# Side-chain replacements in a minibinder against a Hymenobacter DUF5675 family protein

Target sequence: MTKAELELRRHAPAHGGILGELFLNGTFVCYTLERVGVAIPADVYQVLLNVSPKFRKLMPLLVGPRVPAKWGVRLHCGTKPADSDACVLVGLAQLPAQPKIYKSVEAFERLMGLLIGFEAITLTVR

Starting binder, 64 residues: MEDELRRMSLRSLRRLFRAIQRARAEFRRDGGGQAGSRKTLRFYASALRLFRVEIERREREERQ

Here is the predicted structure of the unmutated complex.
């Protein structure tokens, strides 16, 4: 049995964005960025690896009591708050004042490599 | 995608294969036949083929 426990630790919102840090089983993985006003509520989510017809690839889908699977909320690539429509954007570096994240494709690939072998994945958003 | 599938458990491969089949069926009911629909259907077909190949490889290994 392999279980992955992701934790998103959000910073205070600023300039339309919410920067954060993503941890897997207590170990830092990457930075995150979300958009103020549309970001998902603090909660515990199931993370389902599935194919996205929009992005035509395997991606993590977030599902929770207030975020149904059909909304298509995912962890994915992007660099600024406007790139998010409820999705959690991932990156290897950040500029806090903007806010902006960088190396989003690389972060996504790292995250997928870490998650792909787990049977069950949860995400706690704080 | 092929490298990712090699790292998944057989249980996860089977579960996801079934989920992709359902998604394709739903997509066909909702609007198959448009030009953009063809690209999506090709994606589903390609994904299902990759999953089937890996599942069959794993099942052969289990019979040893």
């Amino acid at each position: 049995m392999t279980k992955a426990e992701l934790e998103l630790r959000r910073h205070a919102p600023a300039h339309g964005g919410i920067l954060g840090e993503l941890f897997l089983n207590g170990t830092f993985v990457c930075y995150t960025l979300e958009r103020v006003g549309v970001a998902i509520p603090a909660d515990v989510y199931q993370v389902l690896l599935n194919v996205s017809p929009k992005f035509r690839k395997l991606m993590p889908l977030l599902v929770g009591p207030r975020v149904p699977a059909k909304w298509g909320v995912r962890l994915h690539c992007g660099t600024k708050p406007a790139d998010s429509d409820a999705c959690v954007l991932v990156g290897l570096a950040q500029l806090p004042a903007q806010p902006k994240i960088y190396k989003s494709v690389e972060a996504f690939e790292r995250l997928m490599g870490l998650l792909i072998g787990f049977e069950a994945i949860t995400l706690t958003v704080r | 995608m092929e490298d990712e599938l090699r790292r998944m458990s057989l249980r996860s491969l089977r579960r996801l294969f079934r989920a992709i089949q359902r998604a394709r069926a739903e997509f066909r009911r909702d609007g198959g036949g448009q030009a953009g629909s063809r690209k999506t259907l090709r994606f589903y077909a390609s994904a299902l083929r990759l999953f089937r190949v890996e599942i069959e490889r794993r099942e052969r290994e289990e019979r040893q």

The target was a DUF5675 family protein from Hymenobacter. All structures and binding effects below were computed, and none was measured. Target residues are labelled as such, and all others belong to the binder.

The site spanned target strands and a neighbouring helix and loops. Near the binder's N-terminus, M1 lay against target K57, while E4, R7 and M8 gathered around target I116. R7 also hydrogen-bonded to the backbone of target G113, and S9 and S12 to target E119. On binder helix 2, L16 touched target N50 and I20 touched target V51. On helix 3, T40 hydrogen-bonded to target R56, and F43 rested on target V51 and R56. Each variant was made from the baseline, the best design up to that point.

## 1. R11H and F43Y

R11, on helix 2, only grazed target E119, while F43 lay against target V51 and R56. Set against the baseline, this variant was predicted to be far weaker.

It could not be placed reliably on the target, leaving no new contacts to interpret. The added hydroxyl may have suited the site around position 43 poorly, but its effect could not be separated from that of R11H. The starting design remained the baseline.

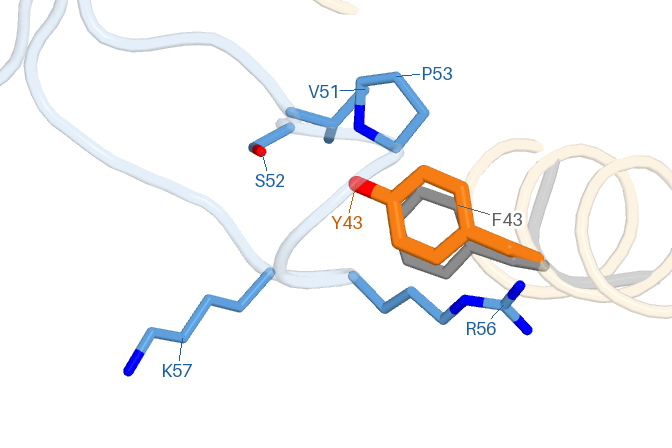
F43Y laid onto the earlier pose beside target V51, S52, P53, R56 and K57, with the old side chain gray, the new one orange and target residues blue. These views use one predicted model apiece and draw its polar contacts as dashes; the text follows the consensus of the predictions, so the two can differ.

## 2. L16S and A19H

On helix 2, L16 rested on target N50 and A19 had no lasting contact. Relative to the baseline, the replacements greatly strengthened the modelled association.

S16 hydrogen-bonded to the backbone of target L49, and H19 settled against target L48. R15 also reached target L48, and M1 reached target V51. E4 left target I116, and S9 and S12 lost their hydrogen bonds to target E119, though S9 now leaned on it. A small hydroxyl side chain probably suited the strand's accessible backbone, while histidine spanned a gap that alanine could not. Neither effect was isolated, and both replacements were carried forward.

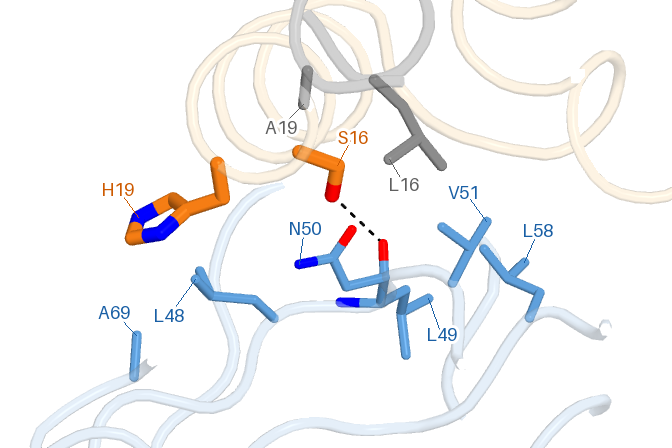
L16S and A19H beside target L48, L49, N50 and V51.

## 3. I20D and K39E

I20 lay against target V51, and K39, on helix 3, brushed target R56. Bearing these replacements, the binder was predicted to bind more strongly.

D20 nestled against target N50 and V51, hydrogen-bonding to the former and to the backbone of the latter. The backbone of E39 bonded to target R56. S12 gained bonds to the backbone of target F118 and E119, and S16 now touched target N50. Aspartate plausibly satisfied hydrogen-bond donors that isoleucine could not, although removing a positive charge near target R56 may also have helped. Both replacements entered the baseline.

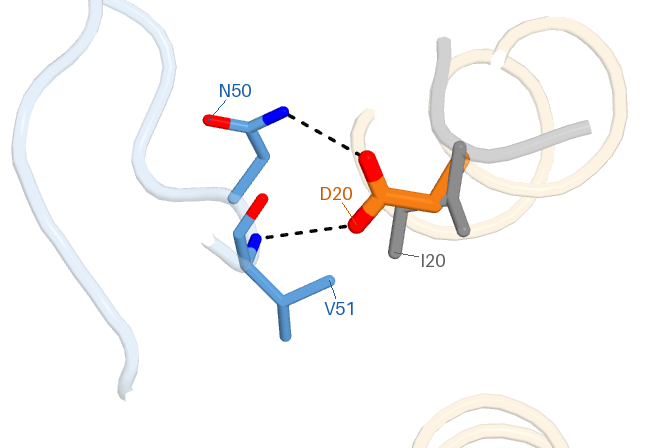
I20D beside target N50 and V51.

## 4. R58Q and E62L

Both residues sat late in helix 3, with no persistent target contact. For this pair, binding was expected to hold about level.

Neither Q58 nor L62 engaged the target, which probably explained the result. S12 lost its bonds to the backbone of target F118 and E119 at no evident cost, suggesting that they were dispensable. The baseline was kept.

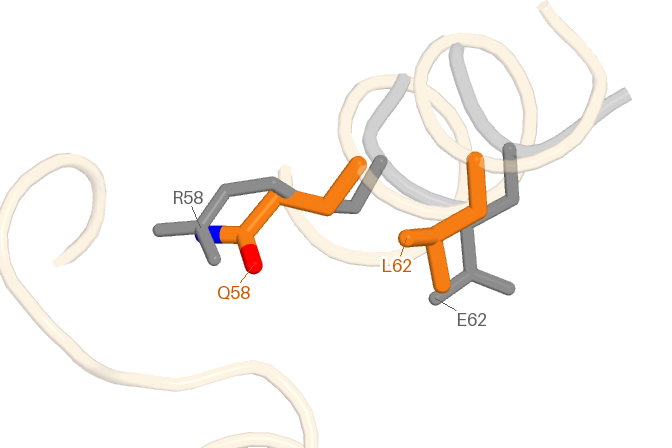
R58Q and E62L, with no target residue near enough to draw.

## 5. D20N and Q34A

D20 hydrogen-bonded to target N50 and the backbone of target V51, whereas Q34 sat in a loop without steady contact. When both were replaced, the computed outcome for binding was a decline.

N20 only skimmed target N50 and V51, A34 stayed out of contact, and T40 gained contact with target P53. Asparagine has nearly the shape of aspartate but lacks its charge and trades an acceptor oxygen for a donor group. The loss therefore seemed to reflect a need for the carboxylate, though Q34A was not tested alone. Neither replacement was kept.

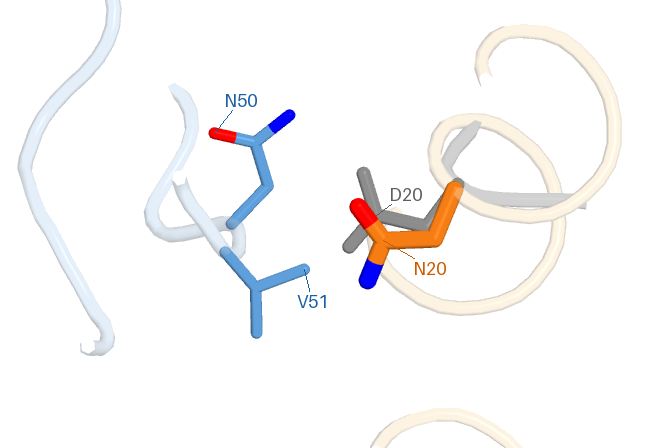
D20N beside target N50 and V51.

## 6. R42E and S46E

Neither of these helix 3 residues made regular contact with the target. In the variant, predicted binding was roughly preserved.

The glutamates also stayed clear of the target, while T40 picked up target P53. Added negative charge apparently mattered little at positions outside the interface. The baseline stood.

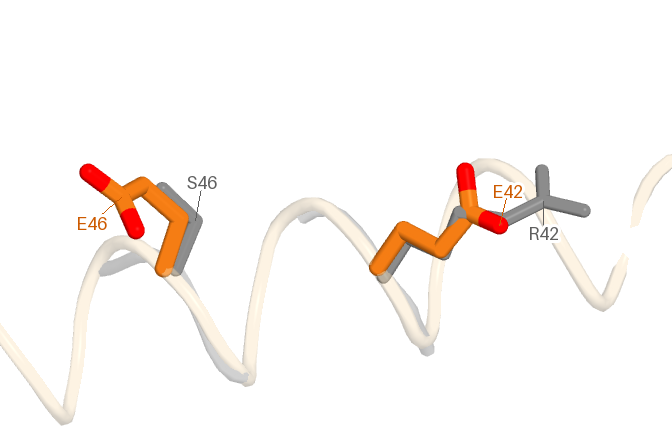
R42E and S46E, with no target residue within drawing range.

## 7. D20E and F43P

D20 was bonded to target N50 and V51, and F43 now covered target V51, S52, P53 and R56. Compared with the baseline, modelled binding was far weaker.

E20 scarcely reached target N50, and P43 touched only target P53. R7 and S12 lost their bonds to the target backbone, although L5 met target L58. Glutamate was perhaps too long for the aspartate's geometry, while proline removed the aromatic ring and may have distorted helix 3. Either could have caused the loss, and both were dropped.

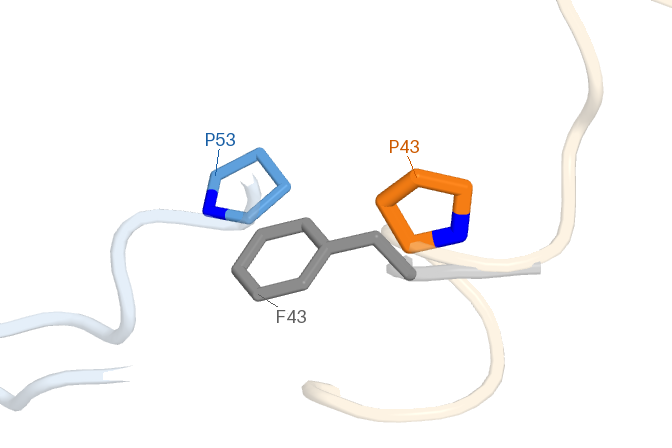
F43P beside target P53, with the old binder laid onto the new pose.

## 8. E39D and F51H

E39 bonded through its backbone to target R56, and F51, further along helix 3, lightly touched target V51 and L58. Relative to the baseline, the replacements weakened the predicted association.

D39 kept the backbone bond, and H51 still grazed target V51. These small contact changes did not explain the decline. Reduced hydrophobicity at position 51 or aspartate's lower helix propensity might have contributed. The baseline was unchanged.

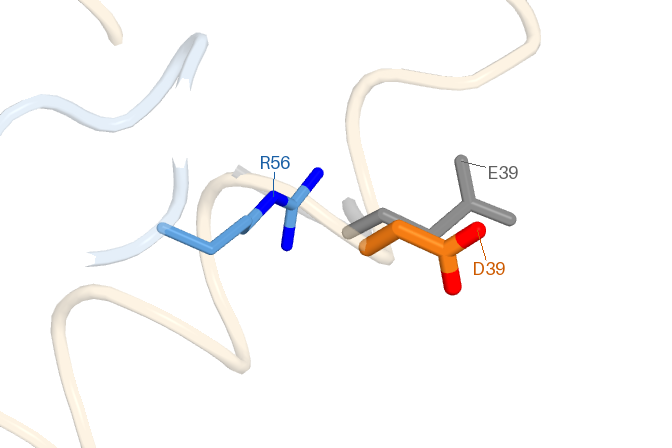
E39D beside target R56.

## 9. S16P and D20H

S16 hydrogen-bonded to the backbone of target L49 and touched target N50, while D20, a helical turn away, engaged target N50 and V51. With these replacements, the binder was computed to bind far less strongly.

No dependable bound arrangement emerged. Proline lacks the serine hydroxyl and tends to disrupt helices, and histidine is bulkier than aspartate and lacks its negative charge. Together they probably dismantled the polar contact with the strand. The variant was set aside.

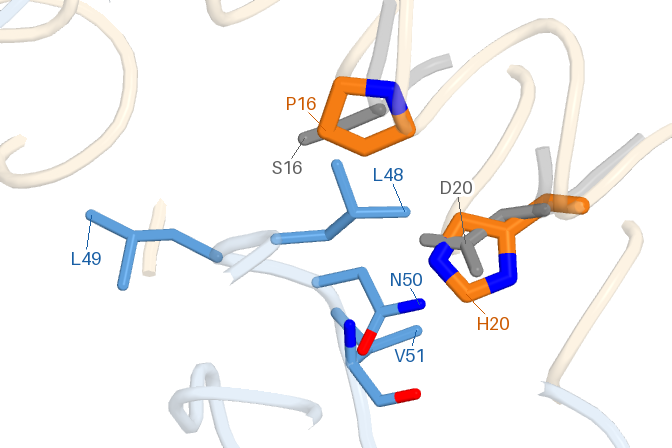
S16P and D20H beside target L48, L49, N50 and V51.

## 10. S16F and Y44V

S16 sat against target L49 and N50, and Y44, on helix 3, lay over target V51 and P53. For this variant, binding was expected to fall sharply.

Its position on the target was too uncertain to assign contacts. Phenylalanine may have been too large for the space serine occupied, and valine may have been too short to replace the tyrosine ring. Neither was carried forward.

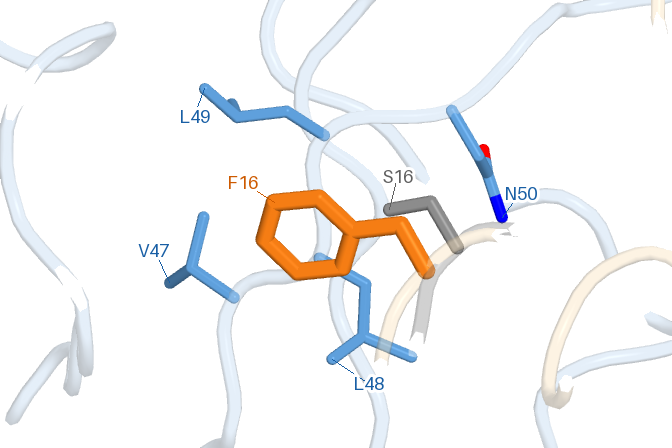
S16F beside target V47, L48, L49 and N50.

## 11. S16N and F43Y

S16 bonded to the backbone of target L49, and F43 contacted target V51, S52, P53 and R56. After both were replaced, the predicted outcome for binding was a steep decline.

N16 kept the backbone bond and added a bond to target N50. Y43 retained most of the ring's contacts and bonded to the backbone of target K57. M1 and F51 also met target L58, and T40 met target P53. However, D20 lost its bond to target N50, and S12 lost its bonds to the target backbone.

The larger side chains may have shifted the fit, with N16 competing against D20 for target N50. F43Y had also appeared in variant 1, which made it suspect without isolating it. New hydrogen bonds did not ensure a better prediction, and the baseline was retained.

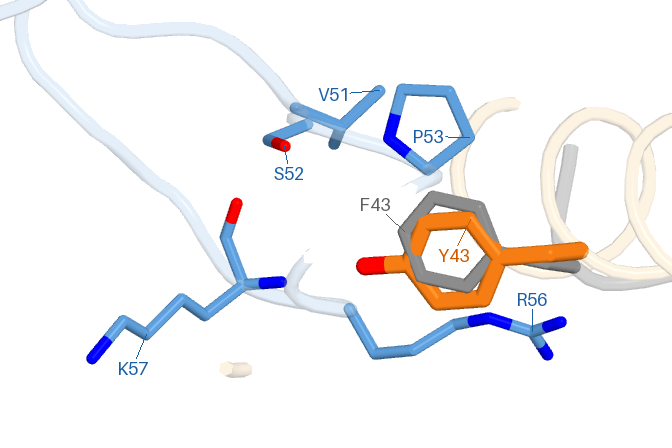
F43Y beside target V51, S52, P53, R56 and K57.

## 12. T40D and F43D

T40 made only glancing contact with target P53 and R56, part of the patch covered by F43. In this variant, computed binding was greatly diminished.

D40 grazed target P53, and D43 held no stable contact. R7 and S12 lost their bonds to the target backbone. Despite the positive charge of target R56, this patch appeared to favor a broad nonpolar ring over short carboxylates. Both replacements were discarded.

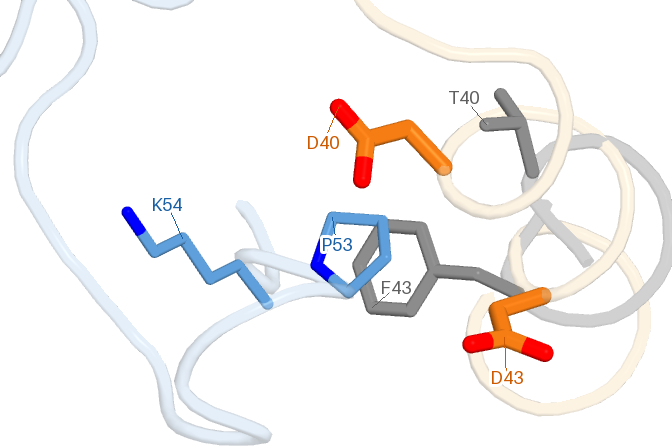
T40D and F43D beside target P53 and K54, with the old binder laid onto the new pose.

## 13. S16I and E39A

S16 hydrogen-bonded to the backbone of target L49, and the E39 backbone to target R56. Against the baseline, predicted binding was weaker.

I16 pressed against target L48, L49 and N50 without a hydrogen bond, and A39 only brushed target R56. M1 and F51 gained contact with target L58, and E4 with target I116, while A47 left target V51. The added nonpolar contact probably failed to compensate for losing serine's small size and hydroxyl. The baseline stayed in place.

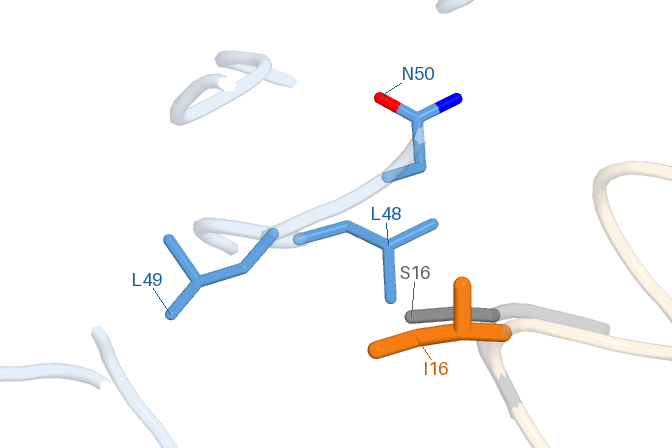
S16I beside target L48, L49 and N50.

## 14. S16V and D20T

S16 and D20 together supplied hydrogen bonds along target L49, N50 and V51. Relative to the baseline, replacing them greatly weakened the modelled association.

V16 touched target L49 and N50, and T20 touched target V51, but neither formed a hydrogen bond. R15 lost its packing against target L48, and S12 its bonds to the target backbone, while T40 met target P53 and F51 met target V51. The missing polar contacts were the likely cause, perhaps compounded by placing β-branched residues in a helix. The variant was not kept.

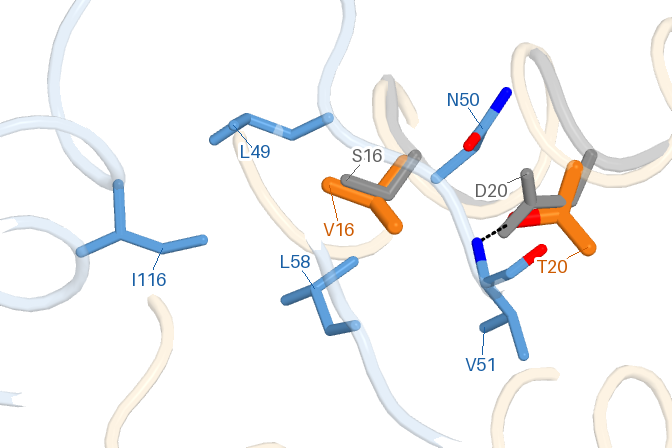
S16V and D20T beside target L49, N50, V51, L58 and I116, with the old binder laid onto the new pose.

## 15. R15K and E39A

R15, on helix 2, lay against target L48 and bonded to the backbone of target E119. E39 bonded through its own backbone to target R56. Bearing these replacements, the binder was predicted to bind with about unchanged strength.

K15 only skimmed target L48 and E119, while A39 kept the backbone bond, which requires no particular side chain. The tolerance of E39A here pointed to S16I as the likelier cause of the decline in variant 13. The baseline was not replaced.

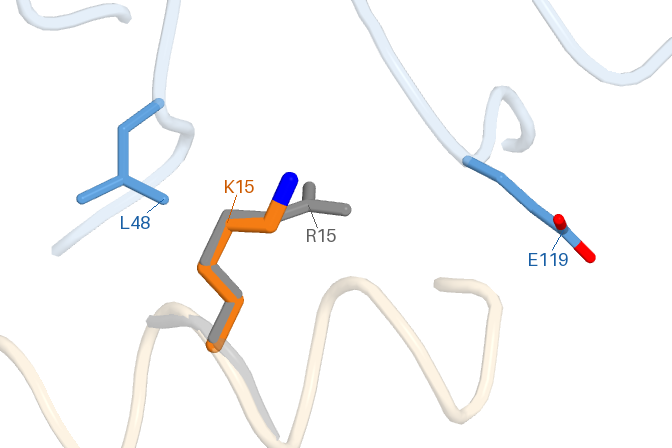
R15K beside target L48 and E119.

## 16. R15L and H19Y

Both residues rested on target L48, with R15 also bonded to the backbone of target E119 and H19 to target N50. For this pair, binding was expected to hold roughly steady.

L15 stayed on target L48. Y19 spread across target L48, N50, L61 and A69 and bonded to the backbone of target A69, while R11 gained a bond to the backbone of target E119. These gains may simply have offset the hydrogen bonds given up. The baseline was kept.

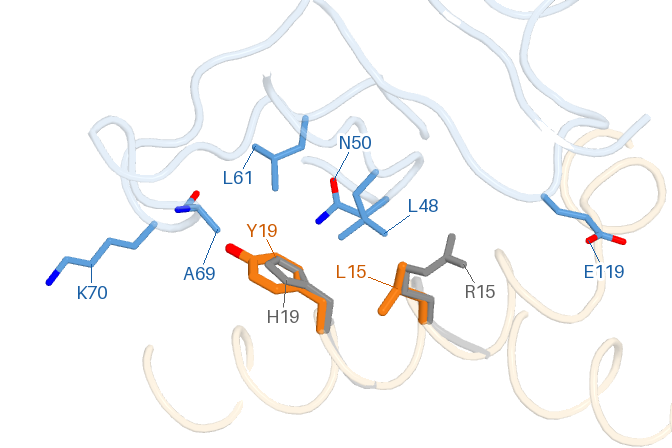
R15L and H19Y beside target L48, N50, L61, A69, K70 and E119.

## The final design

The best design was variant 3, carrying L16S, A19H, I20D and K39E. It was predicted to bind far better than the starting design, and its interface was modelled with confidence.

Final sequence: MEDELRRMSLRSLRRSFRHDQRARAEFRRDGGGQAGSRETLRFYASALRLFRVEIERREREERQ

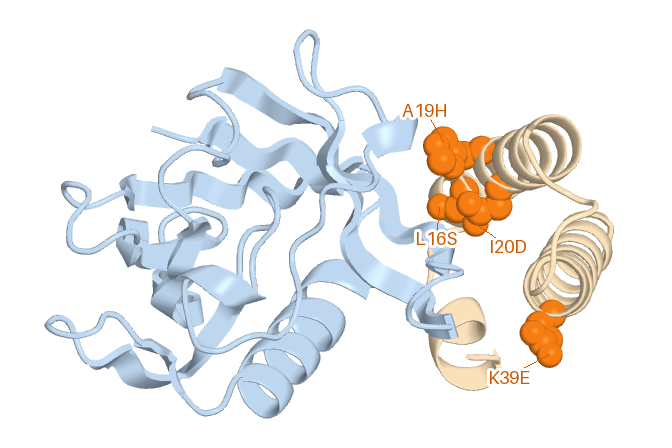
The whole final complex, with the target pale blue, the binder pale orange and side chains that differ from the start as orange spheres.

## What this target wanted from a binder

The predictions favored short polar side chains where helix 2 met the target strand: serine at position 16 for the backbone of target L49, and aspartate at 20 for target N50 and the backbone of target V51. At 19, either histidine or tyrosine provided a ring to cover target L48. On helix 3, they favored keeping F43 and Y44 over target V51 and P53, with A47 alongside, although the evidence for Y44 was limited. The N-terminal contacts around target L58 and I116 completed the interface but were never directly tested.

The predictions argued against larger or nonpolar residues at 16, even close relatives of aspartate at 20, and tyrosine, proline or aspartate at 43. E39D with F51H was also unfavorable. Position 15 accepted lysine or leucine, 39 appeared to accept alanine, and the replacements at 42, 46, 58 and 62 made little difference. Because all replacements came in pairs, these preferences for single positions remained inferences.